Student: The target is a 2'-phosphotransferase from Saccharomycetales: MSEKRDIQISKALSYLLRHGAAKEKLPMDEQGYVKLSTILSNNRIKTHRATKQDIERIVETNNKKRFTLISRDDGIYICANQGHSLKTINNDNLQKLEPKDFPSQLIHGTTLPKLKLILESGGLSKMNRNHIHFTSNLTNDDANGVVTGIRYNSNILIYLDITKLQNQDEIQFYKSLNDVYLTPGDSNGVLSKEFFFKIVDRKTGQSVI

The starting minibinder is: EAEEELEKLIEPFNEFAKFLKKLIKKAKDPKDKKILKKISKTFLKKALKFIQEVEDEIEEEEFE

Folding the sequences together gives this model.
């Protein structure tokens, strides 16, 4: 099987499950699940002649673990694990974090030009997405050096103040099925920079500020 | 390549944000200062939203 073909199928899956379900008229539940047979008959997937086995392989081998398959009474369903912009998706698939469940660190990846705008704006915003994304561990990546929950070209790391997050109740965090940490932010969709602990260059470990 | 274009797109936003910050600092009239702060906040919100939209399109193109 071609690796290039699998990448193309994965891109189509990601579009459909994160962003395009309403436009493509795919029946999707509130947790973001779509029946696999419906996915396989969608033109974006059919153009690659994708089979159920192709989808199962892609889900299992995806280095960022972008998708989850579940069995239901009437068949197999698939969802994206994070990155949704669809307003109908709720938090029910996500593990709500209690203060005791917080990891030792929460890290957001960005770039230096974007960091300047983030700081001037007052914090991190979910913008068009449902959540702001974080990881707990940079060293728990796969063999390709890919870290789930961080954009691939991130050279700046924002570490959050865990103690401060544990001692407040406005900013709720969740954990996804693929171990990405998520927050919708405050009532304005923002995680204030008052919750930033340190900001470092990813390669050197040196403080940026 | 698309990532390099995104960074070029962001730099003018940073220059304009810096310009607005200087105007706010120089403003003597509290009314003018309040207006400029509102403009700066609105600009930053819209700029970051636009950057996220571009990042989302790049991610869909470079799904590796």
């Amino acid at each position: 099987m071609s690796e290039k073909r699998d990448i193309q199928i994965s891109k189509a899956l990601s579009y459909l499950l994160r962003h395009g379900a309403a436009k493509e008229k795919l029946p999707m539940d509130e947790q973001g699940y779509v029946k696999l047979s419906t996915i396989l008959s969608n033109n974006r997937i059919k153009t690659h002649r994708a089979t159920k086995q192709d989808i199962e392989r892609i889900v299992e081998t995806n280095n960022k673990k972008r998708f989850t398959l579940i069995s239901r009474d009437d068949g197999i369903y698939i969802c994206a694990n994070q990155g949704h912009s669809l307003k109908t998706i709720n938090n029910d698939n996500l593990q709500k974090l209690e203060p005791k469940d917080f990891p030792s660190q929460l890290i957001h990846g960005t770039t230096l030009p974007k960091l300047k705008l983030i700081l001037e704006s007052g914090g991190l915003s979910k913008m068009n997405r449902n959540h702001i994304h974080f990881t707990s561990n940079l060293t728990n990546d796969d063999a390709n050096g890919v870290v789930t929950g961080i954009r691939y070209n991130s050279n700046i790391l924002i570490y959050l103040d865990i103690t401060k997050l544990q001692n407040q109740d406005e900013i709720q965090f969740y954990k996804s099925l693929n171990d990405v940490y998520l927050t919708p932010g405050d009532s304005n969709g923002v995680l204030s920079k008052e919750f930033f602990f340190k900001i470092v260059d990813r390669k050197t470990g040196q403080s940026v500020i | 390549e698309a990532e390099e274009e995104l960074e070029k797109l962001i730099e003018p936003f940073n220059e304009f944000a810096k310009f607005l910050k200087k105007l706010i600092k120089k403003a003597k009239d509290p009314k003018d200062k309040k207006i400029l702060k509102k403009i700066s906040k609105t600009f930053l919100k819209k700029a970051l939203k636009f950057i996220q939209e571009v990042e989302d399109e790049i991610e869909e193109e470079e799904f590796e």

Tutor: Every structure and binding outcome here is predicted rather than measured.

Student: What does E3W/Q52N/E64N do to the binder's affinity?

Tutor: It raises predicted affinity, so this mutant becomes the parent sequence. W3 keeps the contact with target N153. The shorter N52 trades hydrogen bonds to the target's K126 and N128 backbone for one to its K114, and N64 leaves target I7. Binder E55 and E59 also lose polar contacts, so the gain has no obvious source.

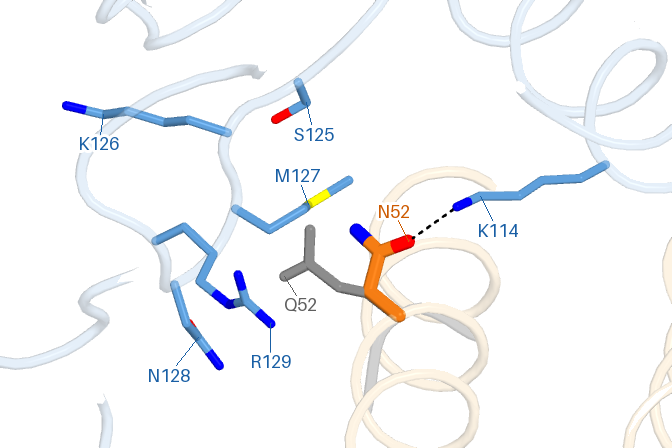
Q52N near target K114, K126 and N128, with the old side chain gray, the new one orange and target residues blue. The close-ups each come from a single predicted structure, whose polar contacts are dashed; the description keeps to bonds found in a majority of the models.

Student: Does W3Y/N14A/K21S cost us anything in binding?

Tutor: Yes, a great deal of predicted binding is lost. Y3 still meets target N153, but A14 gives up the hydrogen bond to target P113's backbone and the contact with L117, while S21 loses the salt bridge to target E120. Shrinking both side chains probably loosens the first helix's hold.

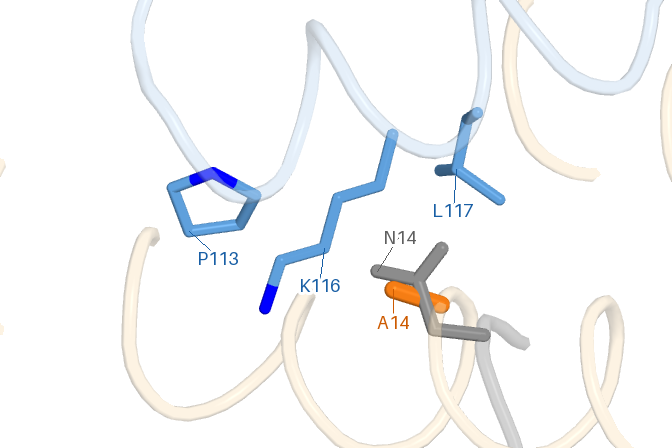
N14A beside target P113, K116 and L117.

Student: Will L48D/K49H/D56E let the binder engage more strongly?

Tutor: No, far less strongly in the prediction, which finds no reliable placement. In the parent sequence, L48 nestles among target K114, L117, I118 and M127, K49 is peripheral, and D56 pairs with target R129 and R151. I suspect the charge that D48 brings to a greasy patch.

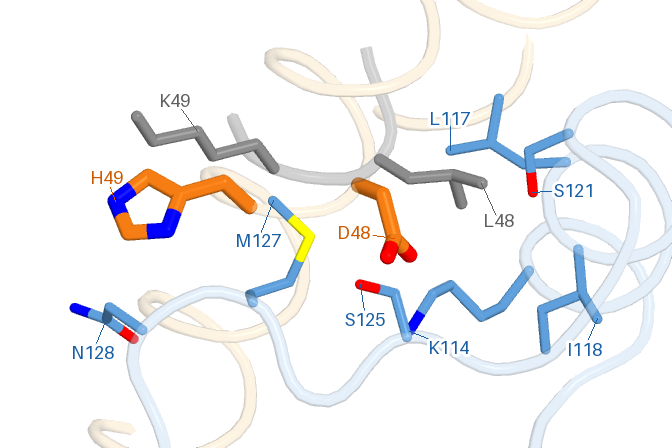
L48D and K49H near target L117, I118, M127 and N128.

Student: Does S40K/D56E weaken the interaction?

Tutor: No, the modelled interaction tightens, and we keep both changes. S40 had no steady partner, whereas K40 reaches target E120 and forms a salt bridge, plausibly the source of the gain. E56 retains target R129 but lets go of R151. Its presence here suggests it wasn't the previous mutant's main problem.

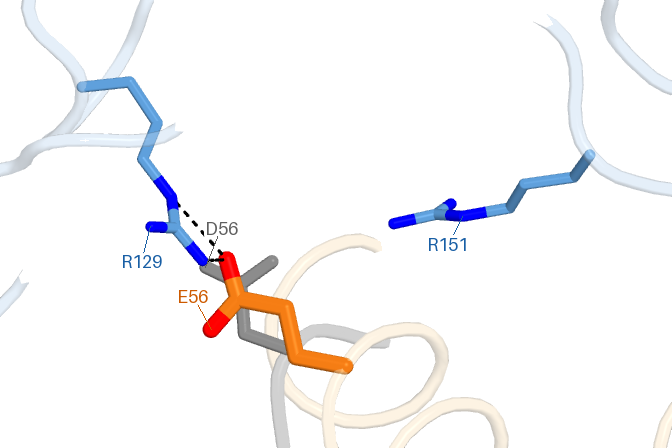
D56E with target R129 and R151.

Student: Which way does W3Y/I10T shift affinity?

Tutor: Downward; predicted affinity drops, so the parent sequence stands. W3 now lies against target R151 and N153, but the smaller tyrosine reaches only N153. T10 still touches target P113, though with less nonpolar surface than isoleucine. Either change could be responsible.

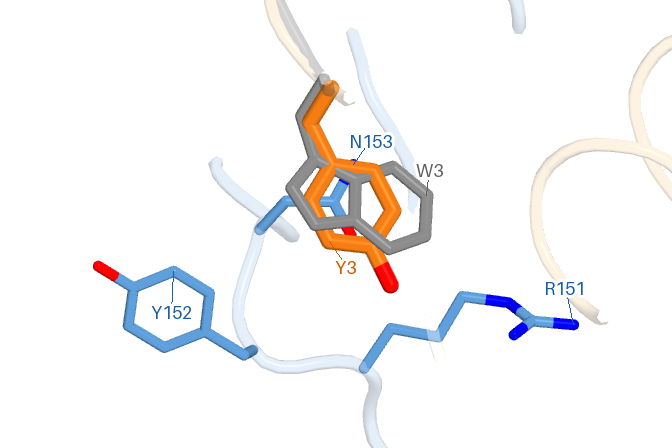
W3Y beside target R151, Y152 and N153.

Student: What does E7V/E55D/E59D do to affinity?

Tutor: It lowers predicted affinity sharply. V7 keeps the contacts with target T111 and P113. However, D55 loses target R151 while holding K114, and D59 loses target R66 while holding R151. Aspartate has glutamate's charge but is one carbon shorter, so reach seems to matter here.

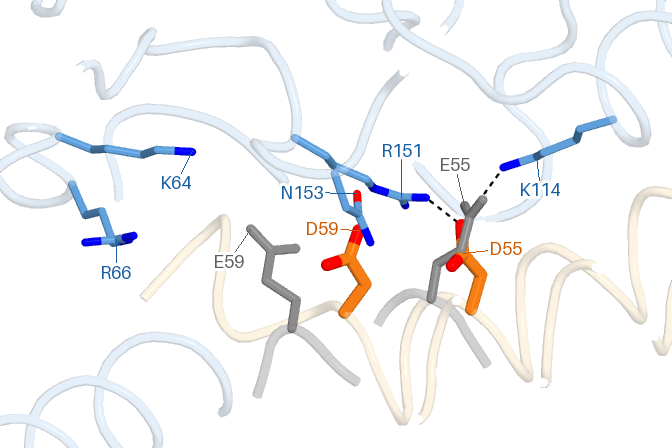
E55D and E59D among target R66, K114 and R151.

Student: Does K40A/E53N/E59Q cost us anything?

Tutor: Yes, expected binding falls steeply, and the binder can't be placed with confidence. E53 only grazed target N128, but K40 paired with target E120, and E59 with target R66 and R151. Removing charges at well-separated points along the second helix is the likely trouble.

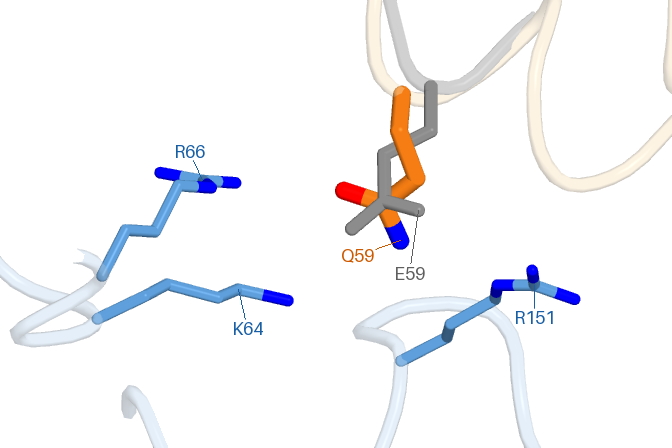
E59Q laid onto the parent sequence's pose, near target K64, R66 and R151.

Student: Will K21H/K45M/F63E make it engage more strongly?

Tutor: No, about as strongly, by prediction, so the parent sequence stays. H21 loses the salt bridge to target E120, and M45 skims target M127 as lysine did. E63 exchanges contact with target I7 for a salt bridge to R66. Gain and loss may cancel, or binder K40 may suffice for E120.

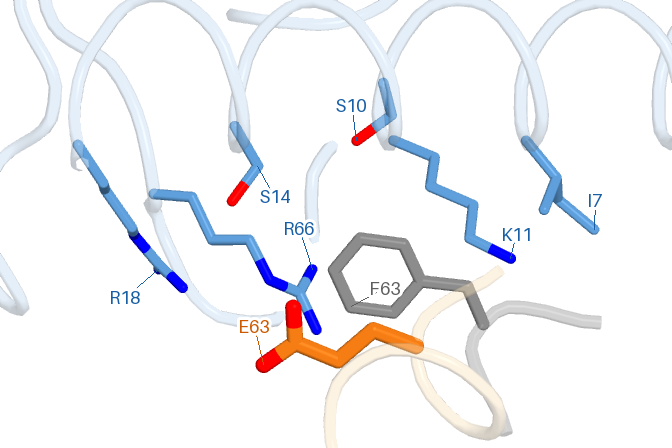
F63E near target I7, K11, R18 and R66.

Student: Does E56H/F63A weaken the interaction?

Tutor: No, the modelled interaction is essentially unaffected, and neither change is kept. H56 rests against target R129, with a hydrogen bond replacing the salt bridge. A63 loses target I7, which suggests the aromatic ring contributes little.

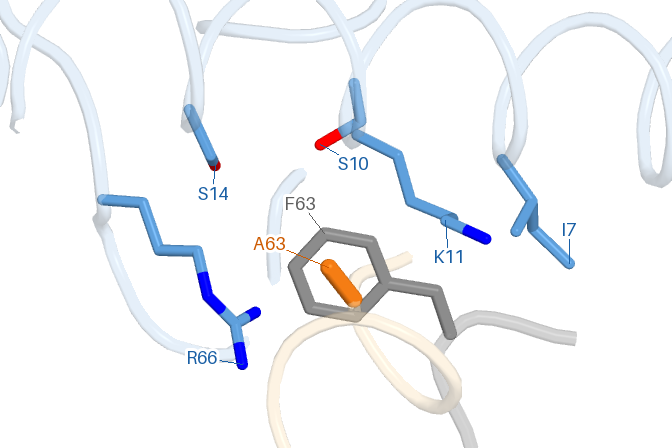
F63A near target I7, K11 and R66.

Student: In which direction does F13V/N64L move affinity?

Tutor: Downward, according to the prediction. V13 still touches target L117, and L64 moves from the fringe of target I7 and K11 to brush the N63 region. Binder E56 and E60 gain polar contacts, but L48 loses target I118. Weaker hydrophobic packing may outweigh those gains.

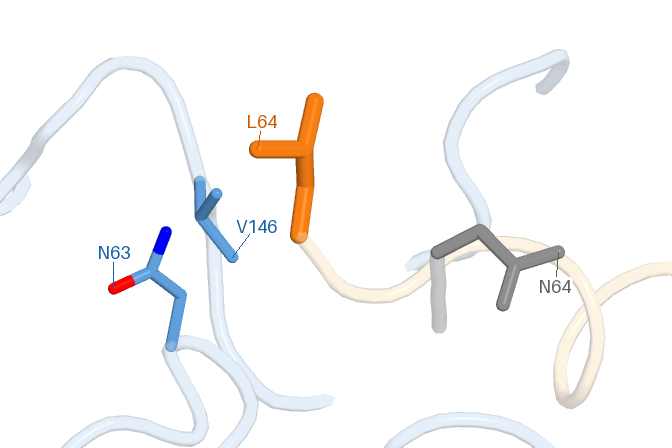
N64L near target N63 and V146, with the old binder laid onto the new pose.

Student: What does I10L/N14I/E55I do to affinity?

Tutor: It lowers predicted affinity greatly, leaving no trustworthy arrangement. I10 sat against target P113, N14 hydrogen-bonded to that residue's backbone, and E55 paired with target K114 and R151. Isoleucine can make none of those polar bonds. Losing the acid between basic residues looks costly, though no change is tested alone.

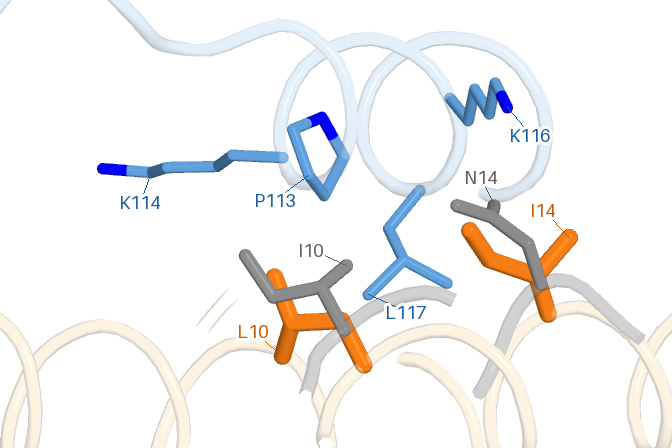
N14I and I10L beside target P113, K114, K116 and L117.

Student: Does N14V/A17V/E62G cost us anything?

Tutor: No, it gains predicted binding and becomes the parent sequence. V14 gives up the hydrogen bond but fits against target P113, K116 and L117, so that bond is evidently dispensable. V17 reaches target E120, where alanine only skimmed L117, and G62 hardly participates. Binder I10, K21 and L44 add contacts, suggesting a snugger fit along this target helix.

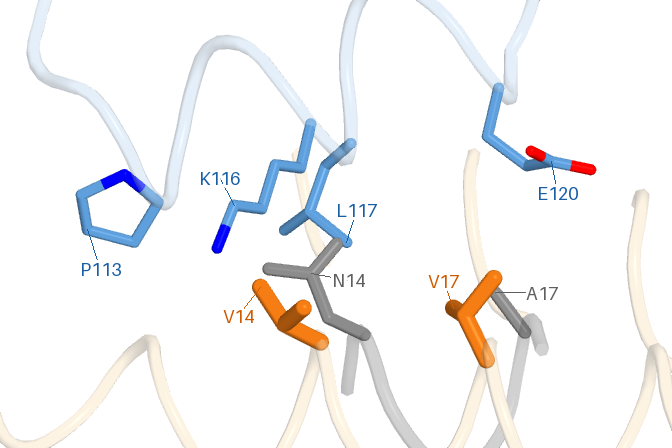
N14V and A17V against target P113, K116, L117 and E120.

Student: Will E7M/I10M/E56D strengthen engagement?

Tutor: No, expected binding stays about level, so we leave these changes behind. M7 adds target T111, and M10 covers target P113 and K114 as isoleucine did. D56 keeps target R129 but trades a hydrogen bond to H19 for a salt bridge to R151, apparently an even exchange.

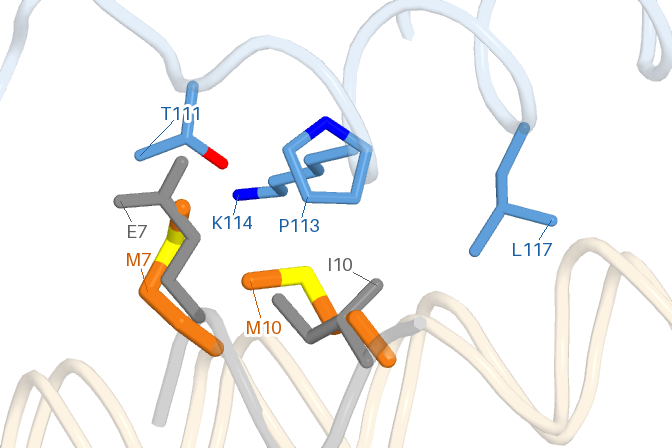
I10M and E7M near target T111, P113 and K114.

Student: Does E56D/F63L weaken the interaction?

Tutor: No, it is predicted to be essentially unchanged, and the parent sequence remains. D56 makes the same trade again. L63 touches target S10, where F63 had no steady contact by this stage. Both positions seem forgiving.

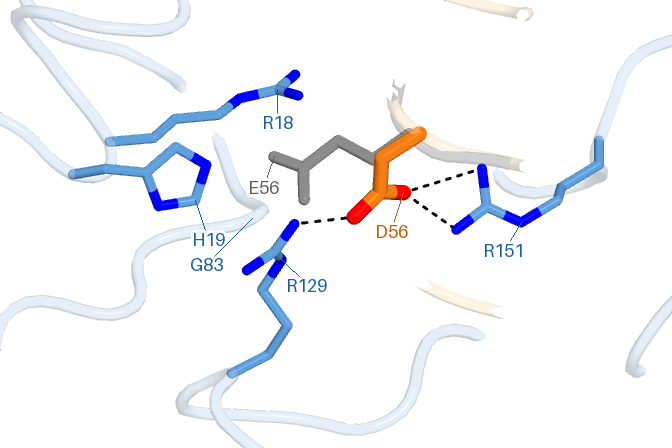
E56D near target H19, R129 and R151.

Student: Which way does E7F/L48W/E57Y shift affinity?

Tutor: Downward; computed affinity drops. F7 adds target T111, Y57 finds no lasting partner, and W48 keeps leucine's contacts while adding target S125. Yet binder K40 loses its salt bridge to target E120, and V14 loses target P113. The bulky tryptophan may push the binder out of its fit.

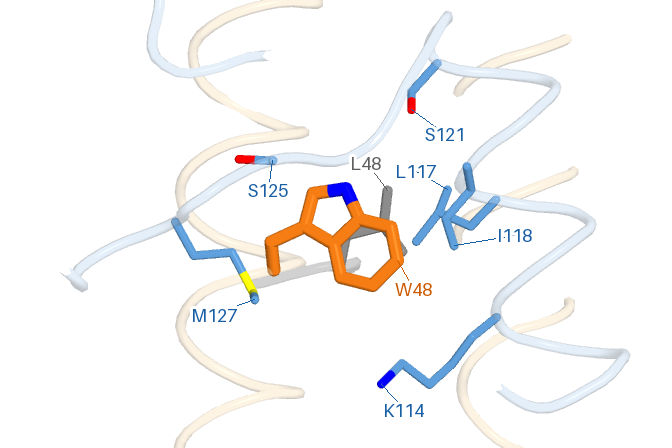
L48W among target L117, I118, S125 and M127.

Student: Which design is best overall, and what does this target want?

Tutor: The best carries E3W/N14V/A17V/S40K/Q52N/D56E/E62G/E64N. Its modelled interface is confident, and it is predicted to bind far better than the start: EAWEELEKLIEPFVEFVKFLKKLIKKAKDPKDKKILKKIKKTFLKKALKFINEVEEEIEEEGFN

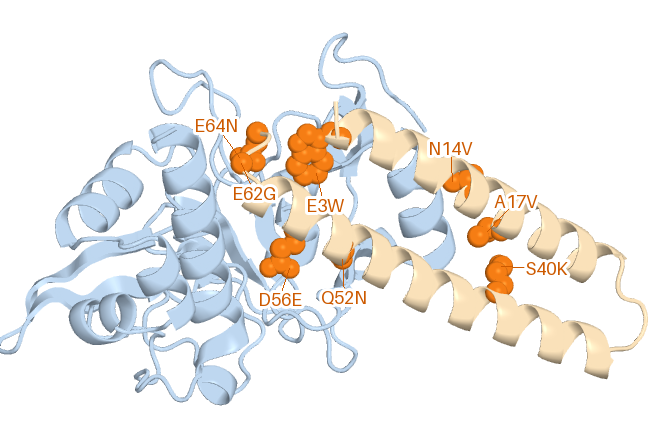
The final complex, with the target pale blue, the binder pale orange and side chains that differ from the start as orange spheres.

The predictions favor nonpolar cover for the target's P113, L117, I118 and M127, supplied by binder I10, F13, V14, L44 and L48, with V17 alongside. They favor lysine at binder positions 21 and 40 facing target E120, and full-length glutamates at 55 and 59 facing target K114, R151 and R66. Binder W3 against target R151 and N153, and N52 bonded to target K114, complete the picture. Binder position 56 accepts glutamate, aspartate or histidine, and 63 tolerates varied side chains.

They disfavor charge or extra bulk at binder position 48, smaller side chains at 3, 10 and 13, alanine or isoleucine at 14, and shortening or neutralizing the acids at 55 and 59. Since the changes came in groups, each of these preferences remains an inference.